# Fitting an antibody Fv to a Nocardiopsis DUF2087 protein

A phenylalanine on a helix, with two arginines close by, marks the binding site on this DUF2087 domain-containing protein from Nocardiopsis.

Target sequence: MPRGRITQIPVRRGDRLIVLDHVARALDPGVRYTEPELNRVLSRFSSDLAVLRRGLLDEGFLEHDRTRYWRCGGTVDL

Starting antibody Fv: VH: EVQLVESGGGLVQPGGSLRLSCAASGFTVSLYFMSWVRQAPGKGLEWVASIFSVLGITDYADSVKGRFTISADTSKNTAYLQMNSLRAEDTAVYYCAREVVWLLSPVLWGQGTLVTVSS VL: DIQMTQSPSSLSASVGDRVTITCRASQDIYKFLAWYQQKPGKAPKLLIYSASNLQSGVPSRFSGSGSGTDFTLTISSLQPEDFATYYCQQGLSDSWTFGQGTKVEIK

All structures and outcomes here are computed, and none is measured. Binder residues are labelled VH or VL and numbered sequentially along each chain; all others belong to the target. Each mutant is built on the running best and compared with it.

## 1. VH 31, 32, 54 and VL 93

The swaps are VH Leu31 to Gly, VH Tyr32 to Thr, VH Val54 to Ala and VL Ser93 to Gly. Originally, VH Leu31 grazes His22 and Arg25, VH Tyr32 brushes Asp77, VH Val54 rests on His22, and the VL Ser93 backbone hydrogen-bonds to Arg40.

This mutant is predicted to show weaker binding than the running best. No reliable pose emerges. Smaller side chains and two new glycines may leave the loops too loose.

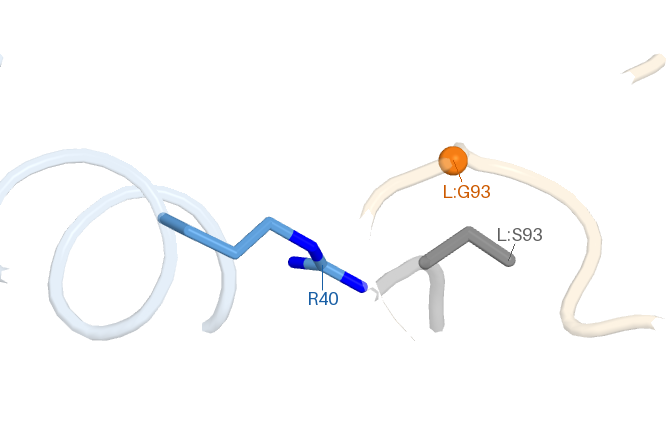
VL Ser93 to Gly beside target Arg40, with the old side chain gray, the new residue orange and the target blue. These views use one predicted model apiece and draw its polar contacts as dashes; only those that persist from model to model count as bonds in the text.

## 2. VH 52, 54, 57 and VL 31

The swaps are VH Phe52 to Ser, VH Val54 to Pro, VH Ile57 to Thr and VL Lys31 to Arg. The old VH residues, all in CDR-H2, cover Phe45, His22, Gly4 and Arg5, while the lysine skims Glu37.

With these in place, predicted binding falls, and the pose is uncertain. Losing nonpolar cover over Phe45 is a plausible cause.

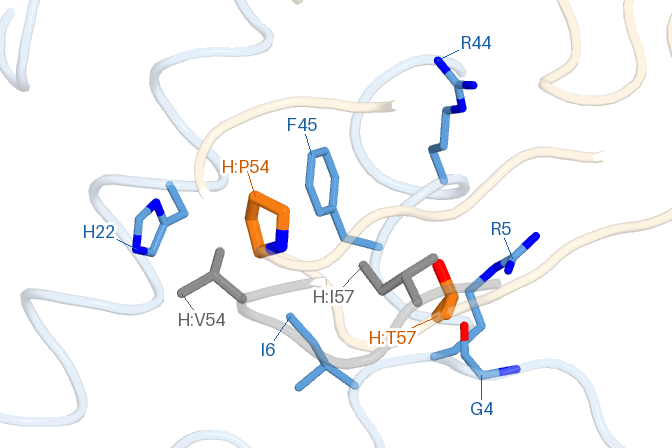
VH Ile57 to Thr and Val54 to Pro, overlaid on the earlier pose near target Arg5, His22 and Phe45.

## 3. VL 92, 93, 94 and 96

In CDR-L3, VL Leu92 goes to Gly, Ser93 to Thr, Asp94 to Asn and Trp96 to Phe. The first two hydrogen-bond to Arg40 through their backbones. The aspartate forms salt bridges with Arg5, Arg40 and Arg44, and the tryptophan grazes Arg44.

The mutant is modelled to engage the target far more strongly and becomes the running best, so all four swaps carry forward. VL Thr93 keeps its backbone bond, while VL Gly92 and Phe96 make only faint contact. VL Asn94 hydrogen-bonds to Arg40 and the Ser43 backbone and lies against Arg44. Elsewhere, VH Asp59 loses its salt bridge to Arg3, and VH Lys65 no longer sits near that like charge. Well-placed hydrogen bonds may outweigh exposed salt bridges here, though no single swap can be credited.

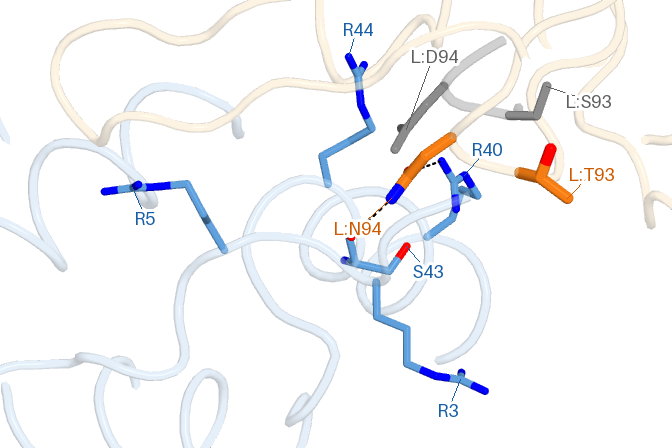
VL Asp94 to Asn and Ser93 to Thr, with target Arg5, Arg40, Ser43 and Arg44.

## 4. VH 33 and VL 92

The swaps are VH Phe33 to Trp and VL Gly92 to Leu. The phenylalanine lies against Arg44 and Phe45; the glycine hardly reaches Arg40.

The mutant is predicted to be a much weaker binder, with no dependable pose. Both swaps add bulk, and either might crowd the target helix.

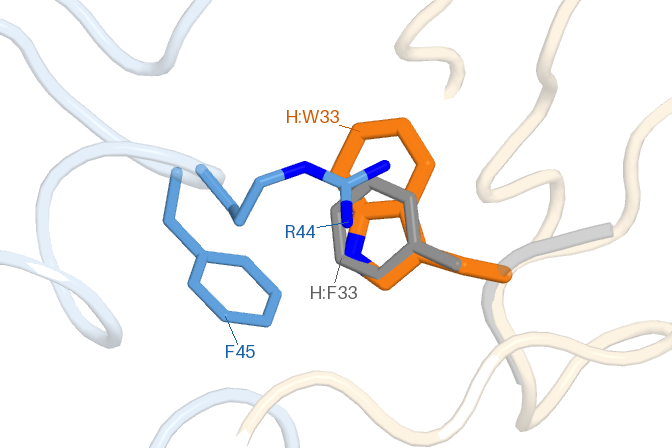
VH Phe33 to Trp beside target Arg44 and Phe45.

## 5. VH 55 and 104

The swaps are VH Leu55 to Phe and VH Leu104 to Asp. The first leucine nestles against Val19, His22 and Phe45, the second against Arg40.

The predicted outcome is a large loss of affinity, and the pose is unresolved. Aspartate could pair with arginine, but may be a poor substitute for nonpolar contact along its stem.

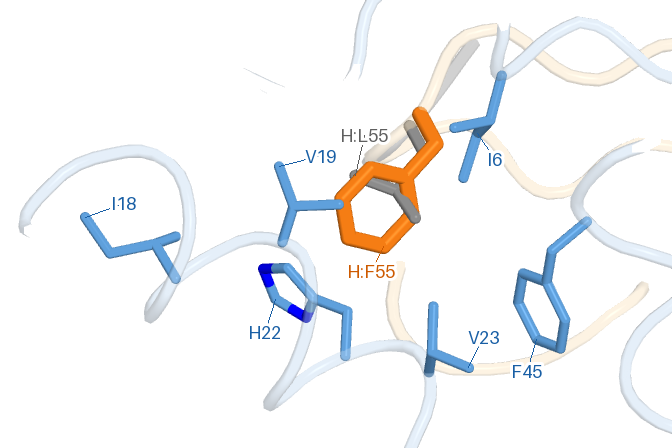
VH Leu55 to Phe, overlaid on the earlier pose near target Val19, His22 and Phe45.

## 6. VH 33 and 55

This mutant combines VH Phe33 to Trp with VH Leu55 to Phe. Both original residues touch Phe45.

It is expected to bind far more weakly than the running best. VH Phe55 adds contact with Ile6, but VH Trp33 loses Phe45. Hydrogen bonds from VH Leu31 to Arg25 and VL Asn94 to Ser43 also vanish, suggesting that the added bulk disturbs the wider fit.

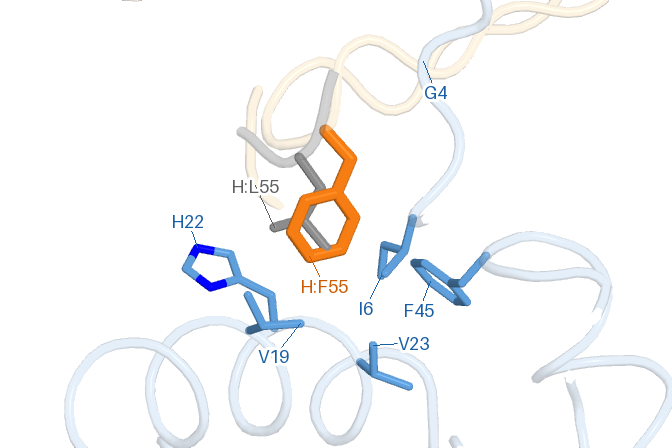
VH Leu55 to Phe among target Ile6, Val19, His22, Val23 and Phe45.

## 7. VH 55 and VL 92

Here VH Leu55 to Phe accompanies VL Gly92 to Leu, changing a contact with Val19, His22 and Phe45 and a faint one with Arg40.

With both in place, computed binding drops sharply, and no convincing pose forms. Both mutants restoring VL Leu92 fare badly, hinting that the revised loop prefers glycine.

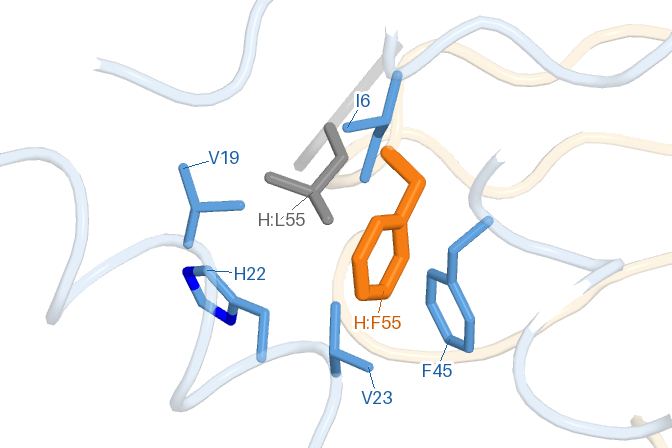
VH Leu55 to Phe, superposed on the earlier pose beside target Ile6, Val19, His22 and Phe45.

## 8. VH 52 and VL 32

The swaps are VH Phe52 to Trp and VL Phe32 to Met. The VH ring contacts His22 and Phe45, the VL ring Glu37 and Arg40.

The mutant is expected to engage the target far less strongly, and its placement is uncertain. Both replacements are hydrophobic, so shape may matter as much as hydrophobicity.

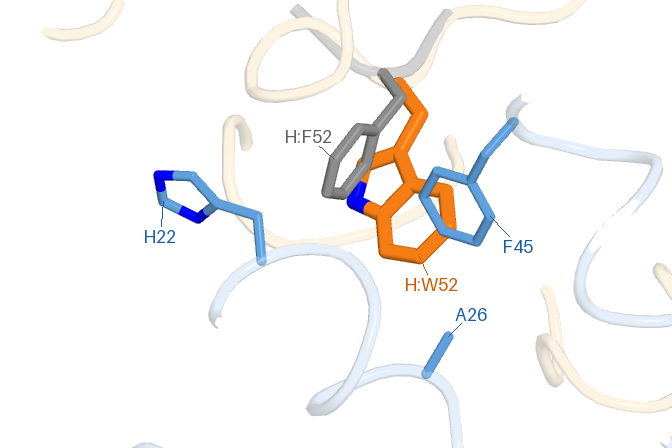
VH Phe52 to Trp, overlaid on the earlier pose near target His22, Ala26 and Phe45.

## 9. VH 32 and 52

The swaps are VH Tyr32 to Ser, replacing a hydrogen-bond partner of Asp77, and VH Phe52 to Thr, replacing the ring against His22 and Phe45.

This is predicted to be a much weaker binder. Neither new residue holds a steady contact, the pose shifts, and VH Trp102 leaves Ala26 and Leu27. The short side chains probably cannot reach their partners.

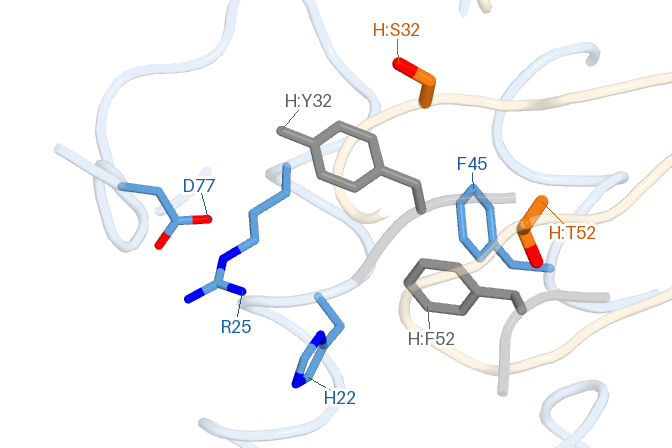
VH Phe52 to Thr and Tyr32 to Ser, with target His22, Arg25, Phe45 and Asp77.

## 10. VH 31, 52, 55 and VL 32

The swaps are VH Leu31 to Asp, VH Phe52 to Gln, VH Leu55 to Trp and VL Phe32 to Trp. VH Leu31 bonds to Arg25 through its backbone, the CDR-H2 pair covers His22 and Phe45, and VL Phe32 meets Glu37 and Arg40.

The prediction is a steep loss of affinity. Without a trustworthy pose, contacts cannot identify the cause.

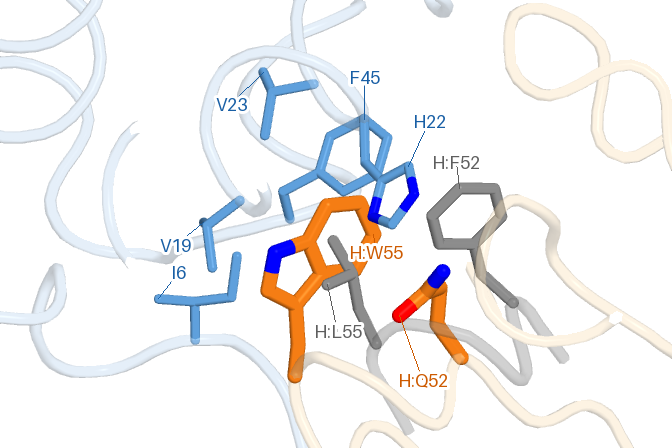
VH Leu55 to Trp and Phe52 to Gln near target Val19, His22 and Phe45.

## 11. VH 55 and 104

VH Leu55 to Phe now accompanies VH Leu104 to Thr. The leucines touch the Val19, His22 and Phe45 patch and Arg40, respectively.

The mutant is predicted to bind much more weakly, and it finds no settled pose. Like aspartate, threonine may offer Arg40 too little nonpolar surface.

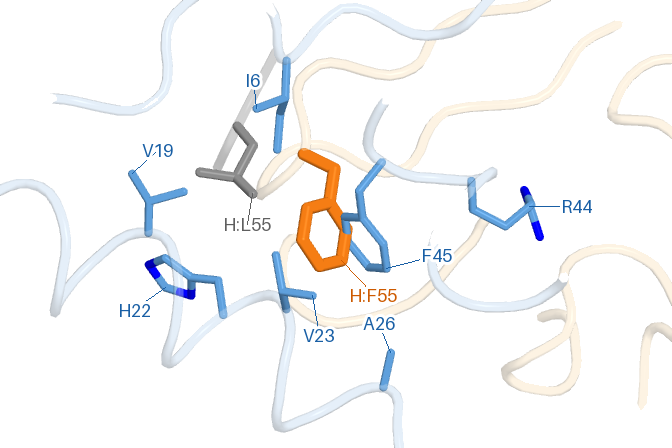
VH Leu55 to Phe, laid onto the earlier pose near target Val19, His22, Val23 and Phe45.

## 12. VH 31, 52, 59 and 104

In VH, Leu31 goes to Gly, Phe52 to Pro, Asp59 to Glu and Leu104 to Ile. Beforehand, VH Leu31 bonds to Arg25, VH Phe52 covers His22 and Phe45, VH Asp59 has no steady partner, and VH Leu104 leans on Arg40.

With these swaps, predicted binding falls steeply. The pose shifts, and VH Gly31 and Pro52 lose steady contact. VH Ile104 reaches Arg40 and Arg44, and VH Glu59 grazes Arg5, but these additions apparently cannot compensate.

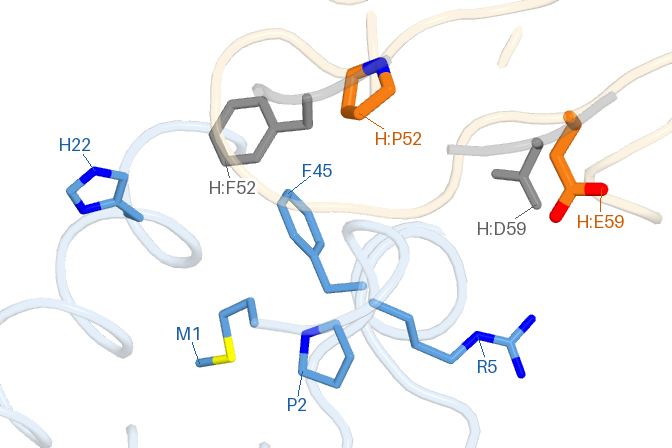
VH Asp59 to Glu and Phe52 to Pro, with target Arg5, His22 and Phe45.

## 13. VH 33, 57 and VL 32, 91

The swaps are VH Phe33 to Glu, VH Ile57 to Gln, VL Phe32 to Trp and VL Gly91 to Tyr. Both old VH residues contact Phe45, and both VL residues contact Arg40, the glycine through a backbone hydrogen bond.

The mutant is modelled to engage far less strongly, in a different pose. VH Glu33 pairs with Arg3, VH Gln57 skims Arg3 through Arg5, and both new VL residues meet Arg44. Polar replacements probably give up the hold on Phe45.

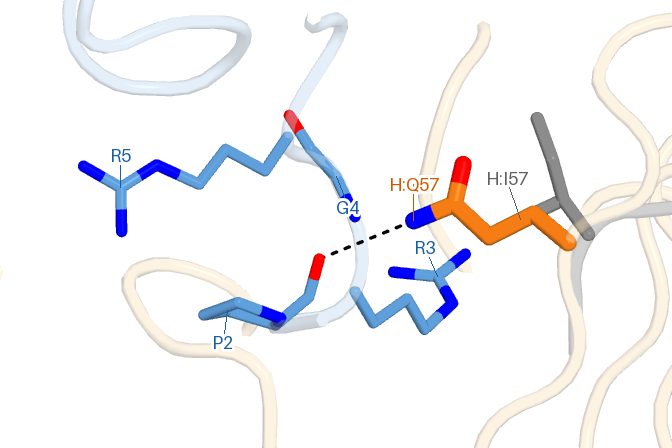
VH Ile57 to Gln near target Arg3, Gly4 and Arg5, with the old binder laid onto the new pose.

## 14. VH 55 and VL 30

The swaps are VH Leu55 to Phe and VL Tyr30 to Asp. The leucine contacts Val19, His22 and Phe45; the tyrosine rests on Pro36.

The mutant is predicted to be a stronger binder and becomes the running best, carrying both swaps forward. VH Phe55 keeps those contacts, adds Met1, Pro2, Ile6 and Val23, and forms a backbone hydrogen bond with Gly4. VL Asp30 only brushes Pro36. VH Val101 gains Val41 and Arg44, while VH Trp102 leaves Ala26 and Leu27.

The ring seems to fill a hydrophobic pocket more completely. Yet every earlier mutant containing it fares badly, so either those partner swaps are harmful or the ring needs VL Asp30.

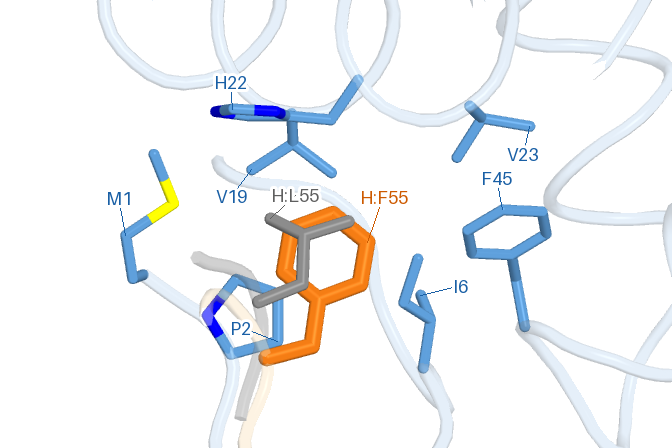
VH Leu55 to Phe among target Met1, Pro2, Ile6, Val19, His22, Val23 and Phe45.

## 15. VH 31 and VL 92

The swaps are VH Leu31 to Asn and VL Gly92 to Asn. The leucine lies against Arg25 and bonds to it through its backbone; the glycine grazes Arg40.

The predicted outcome is a loss of affinity. VH Asn31 hydrogen-bonds to Arg25 and Asp77, and the VL Asn92 backbone to Arg40. These bonds do not explain the decline; lost leucine packing or lost glycine flexibility might.

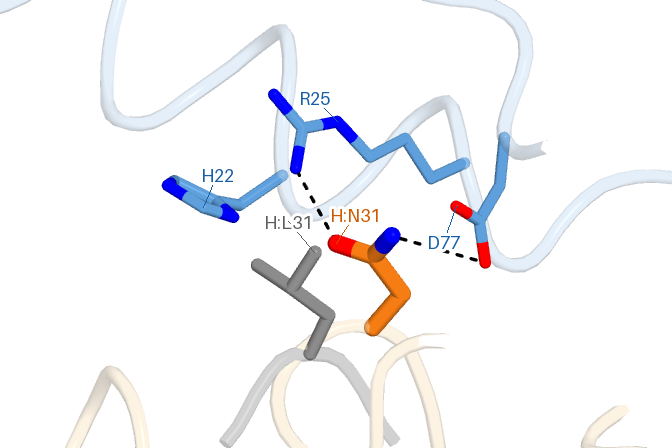
VH Leu31 to Asn beside target His22, Arg25 and Asp77.

## 16. VH 33, 57 and VL 91, 96

The swaps are VH Phe33 to Trp, VH Ile57 to Tyr, VL Gly91 to Ala and VL Phe96 to Arg. The old VH pair flanks Phe45, VL Gly91 bonds to Arg40, and VL Phe96 skims Arg44.

This mutant is expected to bind far more weakly, and no credible pose appears. Crowding around Phe45 and positive charge near Arg44 are both possible causes.

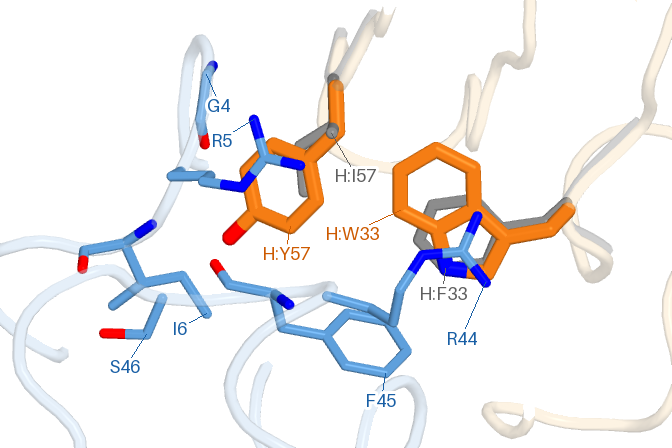
VH Ile57 to Tyr and Phe33 to Trp, overlaid on the earlier pose near target Arg5, Arg44 and Phe45.

## 17. VH 32 and 99

The swaps are VH Tyr32 to Pro and VH Glu99 to Thr. The tyrosine hydrogen-bonds to Asp77, and the glutamate forms a salt bridge with Arg44.

With both in place, expected binding falls sharply, leaving the pose in doubt. Neither replacement is likely to reproduce its predecessor's polar link.

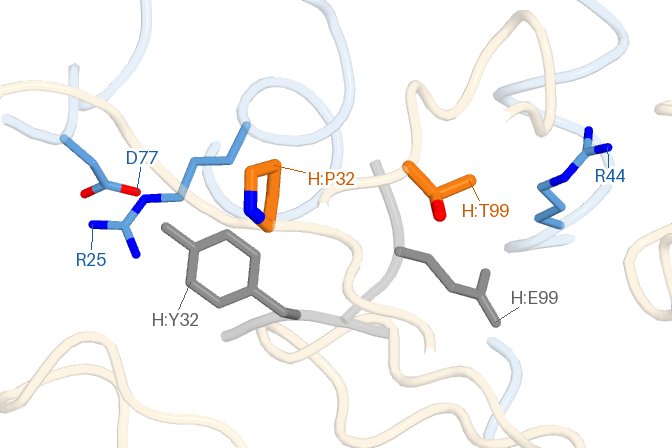
VH Tyr32 to Pro and Glu99 to Thr, with target Arg25, Arg44 and Asp77.

## What this target wants

The overall best is mutant 14, with a confidently modelled interface and far stronger predicted binding than the start. It carries VH Phe55 and VL Asp30, Gly92, Thr93, Asn94 and Phe96.

Final design: VH: EVQLVESGGGLVQPGGSLRLSCAASGFTVSLYFMSWVRQAPGKGLEWVASIFSVFGITDYADSVKGRFTISADTSKNTAYLQMNSLRAEDTAVYYCAREVVWLLSPVLWGQGTLVTVSS VL: DIQMTQSPSSLSASVGDRVTITCRASQDIDKFLAWYQQKPGKAPKLLIYSASNLQSGVPSRFSGSGSGTDFTLTISSLQPEDFATYYCQQGGTNSFTFGQGTKVEIK

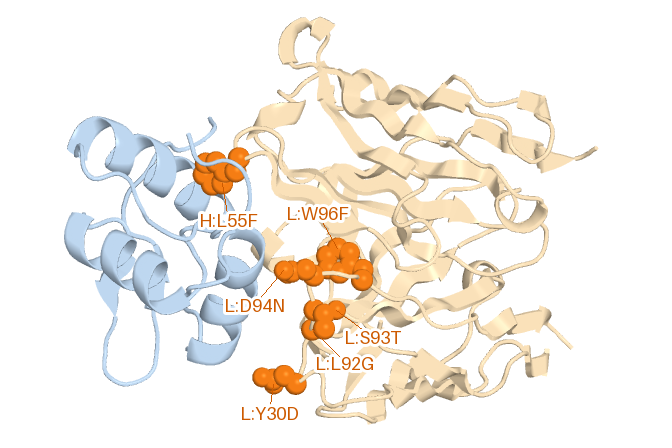
The final complex, with the target pale blue, the binder pale orange and changed side chains as orange spheres.

The predictions favor close-fitting nonpolar cover over Phe45, supplied by VH Phe33, Phe52 and Ile57. VH Phe55 extends it toward Val19, Val23 and the N-terminus when paired with VL Asp30.

Around the arginines, they favor both packing and polar bonds. Arg40 takes VH Leu104 and VL Phe32 against its side chain, plus hydrogen bonds from VL Asn94 and the backbones of VL Gly91 and Thr93. Arg44 pairs with VH Glu99. At the rim, VH Leu31 holds Arg25 and VH Tyr32 reaches Asp77.

The predictions disfavor tryptophan at VH 33, replacing VH Phe52, short polar residues at VH 104, and enlarging VL Gly91 or Gly92. Because every mutant combines swaps, these preferences remain inferences, and more salt bridges or hydrogen bonds alone do not ensure stronger predicted binding.